# Nanobody design against a Ruminobacter ATP-binding cassette domain-containing protein

Target sequence: MNFNLLPGKVTLVTGCSGSGKSTLLSILCGLLRPDSGKVFYGGDSIYDLDGHGLALLRNAKFGIVPQKCLLMSSLTVRENVMLPALYAGKNEKKVADKCGDLLSCLDIGSLSGRYPGELSGGEMRRVCIARAMINEPEYIFADEPTNDLDENGKKRVLSLLRESAWLGAGVLIVSHDPYAVSYADIKYGMNGGRLL

Starting nanobody (both chains numbered sequentially): QVQLQESGGGLVQPGGSLRLSCAASGRINSFYAMSWFRQAPGKEREFVAVAKSWGRSTFYADSVQGRFTVSRDDAKNTVYLQMNSLKPEDTAVYYCAITRSFRGFRNPDYWGQGTQVTVSA

The two are predicted to dock like this:
């Protein structure tokens, strides 16, 4: 199958559980080597990079919100969100300011000093989304980003993703949530590992 | 607290070029983006280009892609818009803007006064 994630657009892939949505997302963002085929970024096949090179690409260019959101339990919310940017060598004061803005946009600014063990599932998901966005990624890959969120949380997350697209990011959302439909520019269905 | 001053507008023939500048002054804290918008007579203000806070992240409206280039000089707190291959449709008042937050890109926090660009034979 051929799939092109367009900069500046929100692309939604829908389908039943087990349809291959999460597998597609994982392959496209460099987390799962495909059995066959290639994934290109800037004309280069990303799976031709060694493990270190691929990890650098993901950290610098991709924002990834996996279905199972794991945070480092020994770090606060703030520290978890800032880590990808500090790893990339970005200025700590500027990173802290951006972190504060992201947490506020997601209604979790008050959780900045908390540890992952103190968070609800919905709060953890919002922290993971903030972490995925801290480096202003060129592409954002979000697997079920509205799970465990109430209506207000869903709107905040989806609005933030759409605004990122308006500023040039190519955004992929895989989801079954009807709320995501109105935020998408491009929609696909998925069944049996095939786009419809 | 932030003031934006555009310059470099003017009259140019179709196919010509102009370079707009926008200098920010005042108390300038961290911000997400510096951007350009434009408004033709009788039309709504529209997005043209943005330079995001990490310096090399840029994005353009489809109507100007490949013809316009946005850049920033962070030492001078200045954003530039190089406009090439100008068309009569590019005639508008061009506004510089600063957005402080990931949200609110469509509602920038600070606007310049605007500079007129006119493209006519």
């Amino acid at each position: 199958m051929n799939f092109n994630l367009l900069p500046g657009k929100v692309t939604l892939v829908t389908g039943c559980s087990g349809s291959g949505k999460s597998t597609l997302l994982s392959i496209l963002c460099g987390l799962l080597r495909p059995d066959s085929g290639k994934v290109f970024y800037g004309g280069d096949s990303i799976y031709d990079l060694d493990g270190h090179g691929l990890a650098l690409l993901r950290n610098a260019k991709f924002g990834i919100v996996p279905q199972k959101c794991l945070l480092m339990s020994s770090l606060t919310v703030r520290e978890n969100v800032m880590l990808p940017a500090l790893y990339a060598g970005k200025n700590e004061k500027k990173v802290a300011d951006k972190c504060g803005d992201l947490l506020s946009c997601l209604d979790i600014g008050s959780l900045s000093g908390r540890y992952p063990g103190e968070l609800s599932g919905g709060e953890m998901r919002r922290v993971c989304i903030a972490r995925a966005m801290i480096n202003e990624p060129e592409y954002i890959f979000a697997d079920e980003p509205t799970n465990d969120l109430d209506e207000n949380g869903k709107k905040r997350v989806l609005s933030l993703l759409r605004e990122s697209a308006w500023l040039g990011a190519g955004v992929l959302i895989v989801s079954h949530d009807p709320y995501a439909v109105s935020y998408a520019d491009i929609k696909y269905g998925m069944n049996g590992g095939r786009l419809l | 607290q932030v003031q934006l001053q555009e310059s470099g507008g003017g009259l140019v023939q179709p196919g010509g070029s102009l370079r707009l500048s926008c200098a920010a002054s005042g108390r300038i804290n961290s911000f997400y983006a510096m951007s350009w918008f434009r408004q033709a007579p009788g039309k709504e203000r529209e997005f043209v280009a943005v330079a995001k806070s990490w310096g090399r992240s840029t994005f353009y409206a489809d109507s100007v892609q490949g013809r316009f280039t946005v850049s920033r000089d962070d030492a001078k707190n200045t954003v530039y818009l190089q406009m090439n291959s100008l068309k009569p449709e590019d005639t508008a008042v061009y506004y510089c803007a600063i957005t402080r937050s990931f949200r609110g890109f469509r509602n920038p926090d600070y606007w310049g006064q605007g500079t007129q660009v006119t493209v006519s034979a």

All structures and binding outcomes here were computed, by predicting each complex and assessing its interface, and none was measured.

## The CDR2 and CDR3 contact patches

The mutant S53R/W54Y/F102I/F105Y was predicted to bind far more weakly than the starting design. Originally, S53 hydrogen-bonded to target K98 and E136, and W54 lay against target K90, V95, K98, N135 and E136. In CDR3, F102 touched target L102 and E136, and F105 touched target L167. The mutant could not be placed reliably, so its contacts were unknown. An arginine beside target K98 and a smaller ring at 54 may both have suited the CDR2 patch poorly.

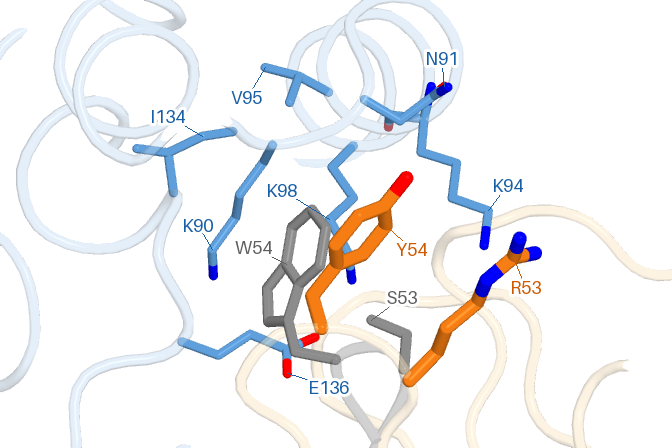
W54Y and S53R laid onto the starting pose near target K90, V95, K98 and E136, with old side chains gray, new ones orange and target residues blue. The close-ups each come from a single predicted structure, whose polar contacts are dashed; some don't hold up in repeat predictions, and the text doesn't count them.

K52Y/R103Y also gave much weaker predicted binding than the start. K52 had donated a hydrogen bond to the backbone of target L167, while R103 had rested against target C105 and E163, near the like-charged R156. No dependable pose emerged, though rigid rings may have fitted badly where flexible chains had been.

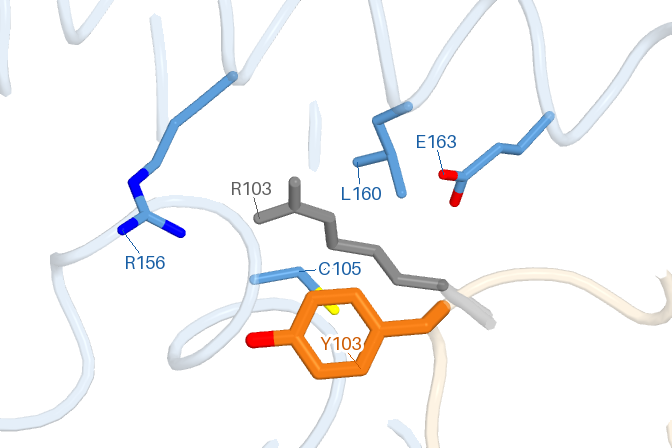
R103Y laid onto the starting pose, with target C105, R156, L160 and E163.

With R100T/F105P, the nanobody was predicted to bind more weakly. R100 had only grazed target D101, and F105 had covered target L167. The new binding position was uncertain. Proline restricts the backbone and might have distorted CDR3, but it was not tested alone.

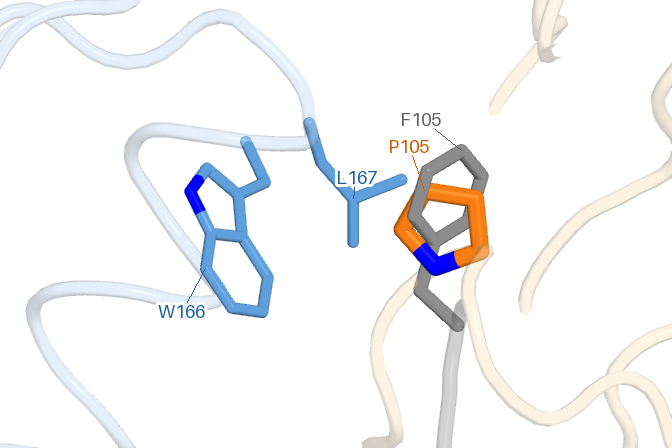
F105P laid onto the starting pose beside target W166 and L167.

Predicted binding weakened for S30D/F59M/F105I/R106F, and the starting design remained the current lead. The swaps altered S30 beside target D97, F59 against target G8, L167 and G168, F105 against target L167, and R106 against target W166. The complex was too uncertain to interpret, although aspartate at 30 could have repelled target D97.

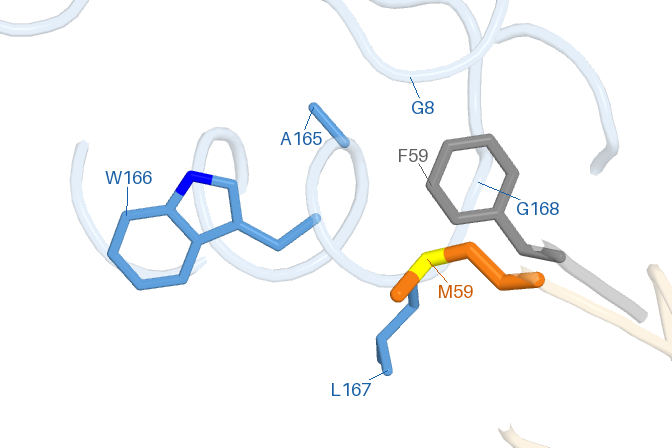
F59M with target G8, W166, L167 and G168.

## Around target D97, D101 and L102

R100A/F102V/R103S was predicted to bind more tightly and became the current lead. V102 kept the backbone hydrogen bond to target D101 and the contact with target L102, while trading target E136 for the more hydrophobic C105 and L160. A100, like the arginine before it, only skimmed target D101. S103 made light contact with target C105, L160 and E163, and no longer put a positive charge near target R156.

Binder F31 also settled against target D97, K98 and D101. Smaller side chains and less repulsion may have let the loops sit closer, though no single swap could be credited.

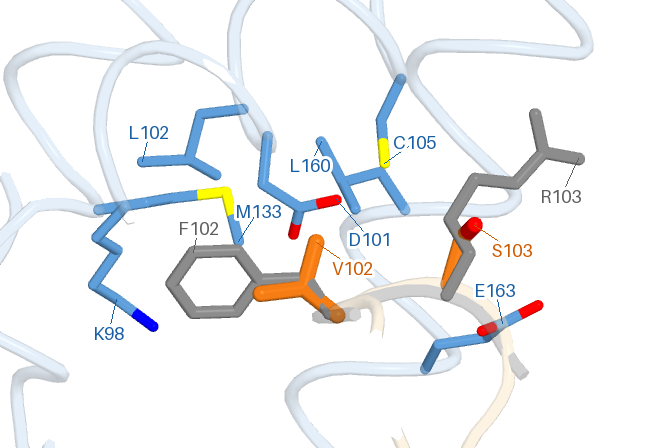
F102V and R103S among target D101, L102, C105, L160 and E163.

Adding S30D/F59I made predicted binding far weaker. In the current lead, S30 hydrogen-bonded to target D97, and F59 lay across target G8, L167 and G168. The mutant had no trustworthy pose. Aspartate would replace a hydrogen-bond donor with a like charge, and isoleucine lacks a flat face to lay against glycines, so either could have contributed.

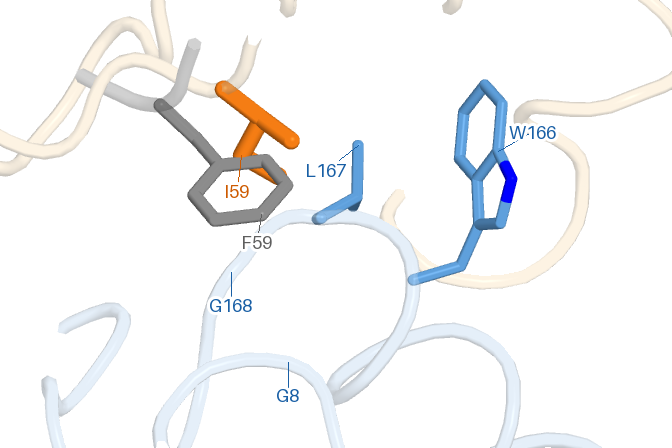
F59I beside target G8, W166, L167 and G168.

## Along target E163, W166 and L167

A large loss in predicted binding followed S103I/G104M/R106N. S103 had brushed target C105, L160 and E163, G104 had brushed target E163, and R106 had leaned on target W166. The model found no convincing arrangement. Added bulk may have crowded the loop, and asparagine offered less surface to the tryptophan ring.

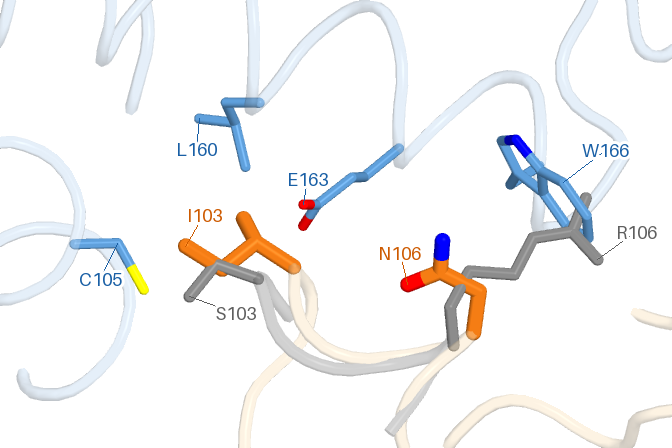
S103I and R106N with target C105, L160, E163 and W166.

The mutant R56D/F105A was predicted to bind more tightly and took over as the current lead. F105 had touched target W166 and L167. A105 kept the L167 contact, lay against target E163 and bonded to it through its own backbone, while binder K52 gained side-chain contact with target L167. Neither residue at 56 touched the target consistently. The new hydrogen bond may have helped, as may the charge reversal in a loop facing target lysines.

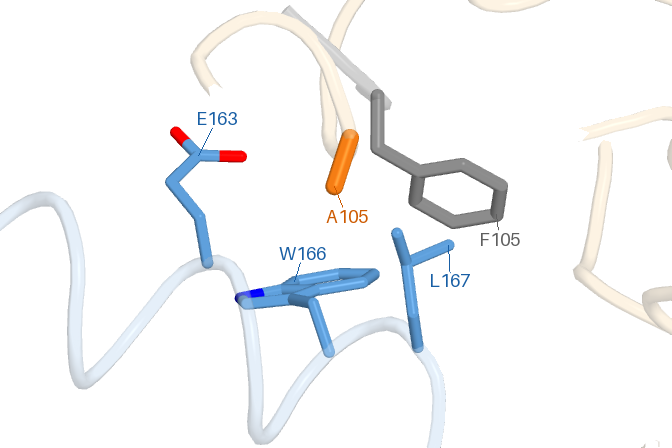
F105A next to target E163, W166 and L167.

S101N/A105Y was expected to bind more weakly than the current lead. N101 still touched target D101 but lacked the serine's hydrogen bond. Y105 only grazed target E163, losing the backbone bond and the contact with target L167. These losses plausibly explained the result, but either swap could have shifted the loop.

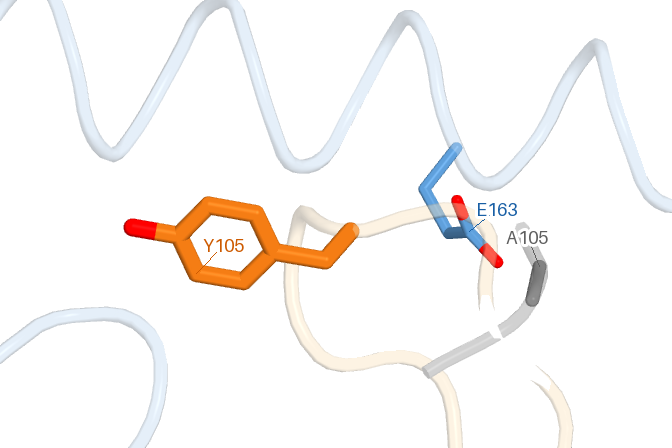
A105Y near target E163, with the previous binder laid onto the new pose.

## The patches at target L102 and L167

For V50I/V102N/R106F, predicted binding fell sharply. V50 had touched target L167, R106 had touched target W166, and V102 had sat among target L102, C105 and L160. No reliable complex was obtained. A polar amide in the valine's hydrophobic site was one likely cost.

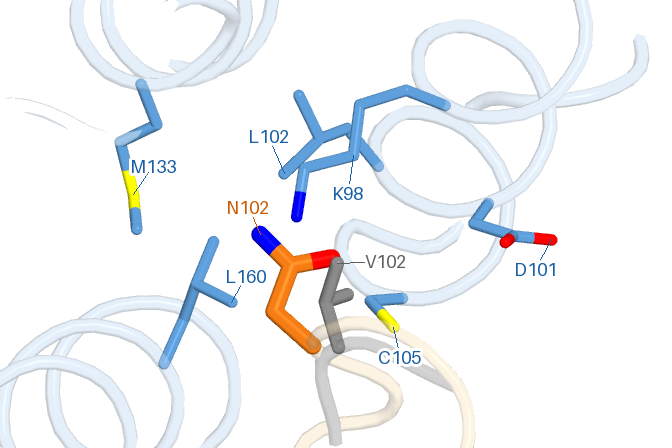
V102N with target D101, L102, C105 and L160.

A33S/F59Y/S101K/V102I was likewise predicted to bind far more weakly. S33 lost the alanine's faint contact with target L167, and Y59 kept target L167 and G168 but left P7 and G8. Despite its opposite charge, K101 hardly reached target D101. I102 retained target L102 and C105 but lost L160 and the backbone bond to D101. Neither 101 nor 102 now hydrogen-bonded to that aspartate, which probably loosened CDR3.

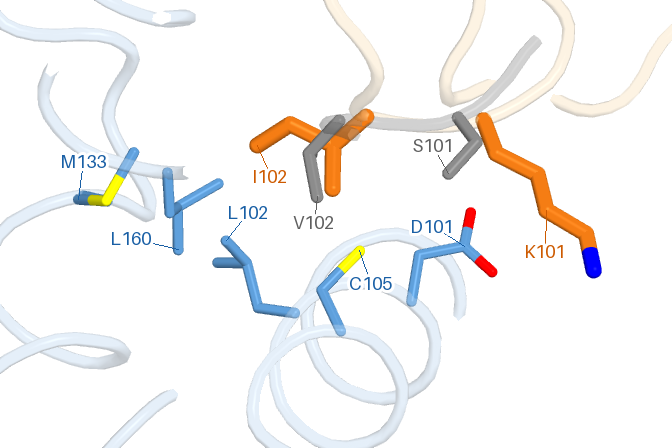
V102I and S101K near target D101, L102, C105 and L160.

K52N/V102L left predicted binding about the same and was not carried forward. N52 gave up the lysine's contacts with target L167 and only brushed target E136. L102 in the binder lay against target L160 and E163, losing the valine's contacts with target D101, L102 and C105. Binder W54 also lost a backbone bond to target E136, and F59 left target L167.

In return, F31 gained a backbone bond to target K98, Y32 reached target L102, and D56 formed a salt bridge with target K90. The gains and losses apparently cancelled.

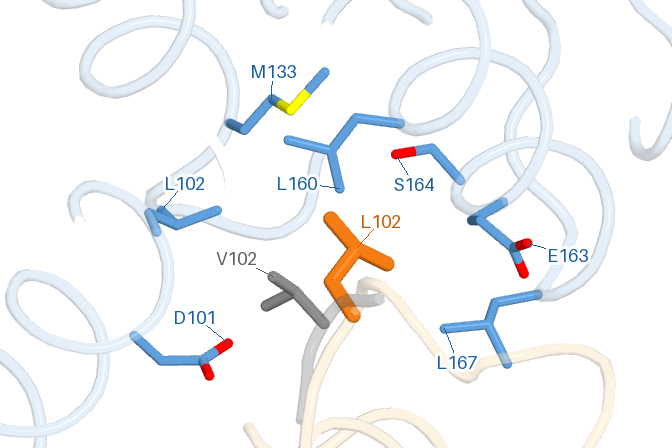
V102L among target D101, L102, L160 and E163.

## Target E136 and the rim of the interface

Tighter binding was predicted for N29S/K52N/G104S/A105F, which became the current lead. N52 exchanged the lysine's bond to the target L167 backbone for one to target E136, while still touching L167. Phenylalanine returned to 105 and kept the alanine's contacts, including the backbone bond to target E163, so that bond did not require a small residue. Position 29 stayed clear of the target, and 104 still only skimmed target E163.

Elsewhere, D56 paired with target K90 and V102 reached target K98, while W54 lost its backbone bond to target E136. The salt bridge appeared in both mutants carrying N52, suggesting that this swap helped position CDR2.

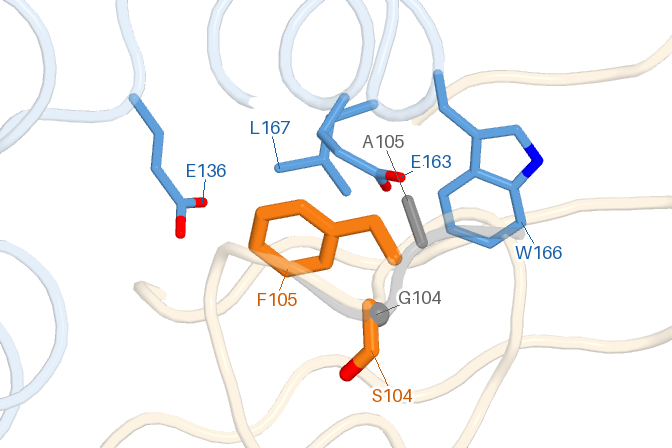
A105F and G104S with target E136, E163, W166 and L167.

T99A/F105Y was predicted to bind more tightly again, and it replaced the current lead. Y105 preserved the contacts with target E163 and L167 and added a hydrogen bond to target E136, presumably through its hydroxyl. Position 99 made no lasting contact before or after, and binder R72 was no longer close to the like-charged target K94.

The added bond was the most direct explanation, though T99A may have adjusted the loop. Tyrosine at 105 had appeared in two mutants with weaker predicted binding, so its value seemed to depend on the surrounding residues.

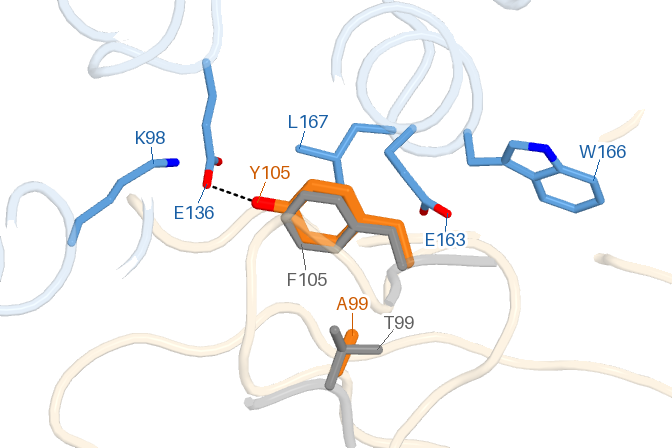
F105Y and T99A with target K98, E136, E163, W166 and L167.

S30Y/F59W/S101H/Y105L was predicted to bind much more weakly. Y30 spread over target D97, K98 and D101 but lost the serine's hydrogen bond to D97. W59 touched the same residues as the phenylalanine, and H101 still bonded to target D101. L105 lost the bond to target E136, although it gained contact and a backbone bond with target W166.

Binder F37 reached target W166 and S53 bonded to target K94. However, F31 left target D101, V102 left target K98, and R72 returned near target K94. The lost bonds and renewed repulsion may have mattered, but the contacts did not fully explain so large a drop.

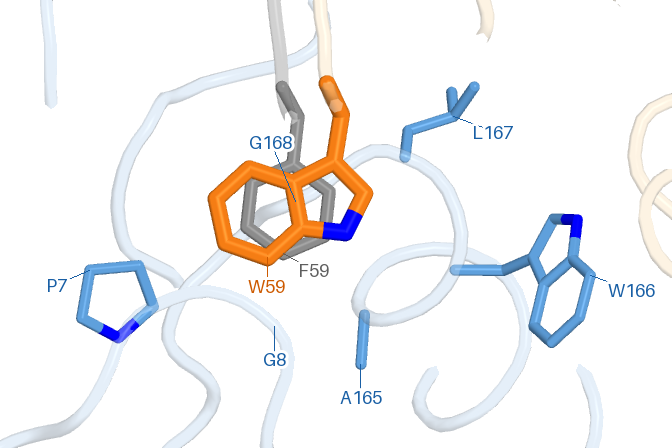
F59W against target P7, G8, L167 and G168.

## The complete interface

The best design was the T99A/F105Y mutant, which had a confidently modelled interface and was predicted to bind far more tightly than the start. In all, it carried N29S/K52N/R56D/T99A/R100A/F102V/R103S/G104S/F105Y.

Final nanobody: QVQLQESGGGLVQPGGSLRLSCAASGRISSFYAMSWFRQAPGKEREFVAVANSWGDSTFYADSVQGRFTVSRDDAKNTVYLQMNSLKPEDTAVYYCAIAASVSSYRNPDYWGQGTQVTVSA

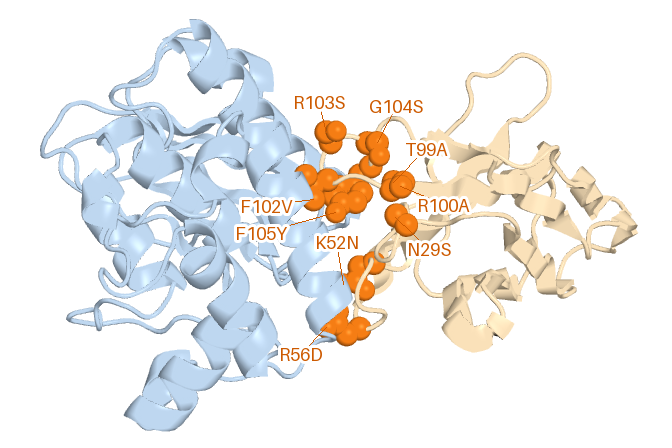
The whole final complex, with the target pale blue, the binder pale orange and side chains that differ from the start as orange spheres.

## What the predictions favored

The predictions favored small hydrogen-bond donors facing the target's acids: S30 at target D97, S101 at target D101, and N52 and S53 at target E136. In CDR3, they favored a compact hydrophobic V102 against target L102 and C105, small residues at 100, 103 and 104, and Y105 linking target E136, E163 and L167.

The best design also kept broad side chains over the rest of the site. F31 lay along the target's D97–D101 helix, W54 sat among target K90, V95 and K98, and F59 covered target P7, G8, L167 and G168. V50 touched target L167, and F47 and R106 met target W166. At the edge, acidic D56 and D74 complemented target K90 and K94.

The predictions argued against an acid facing target D97, larger residues at 101, a polar residue at 102, bulk at 103 and 104, and replacing W54, F59 or R106. Every swap was tested in combination, so these preferences were inferences about sets of changes.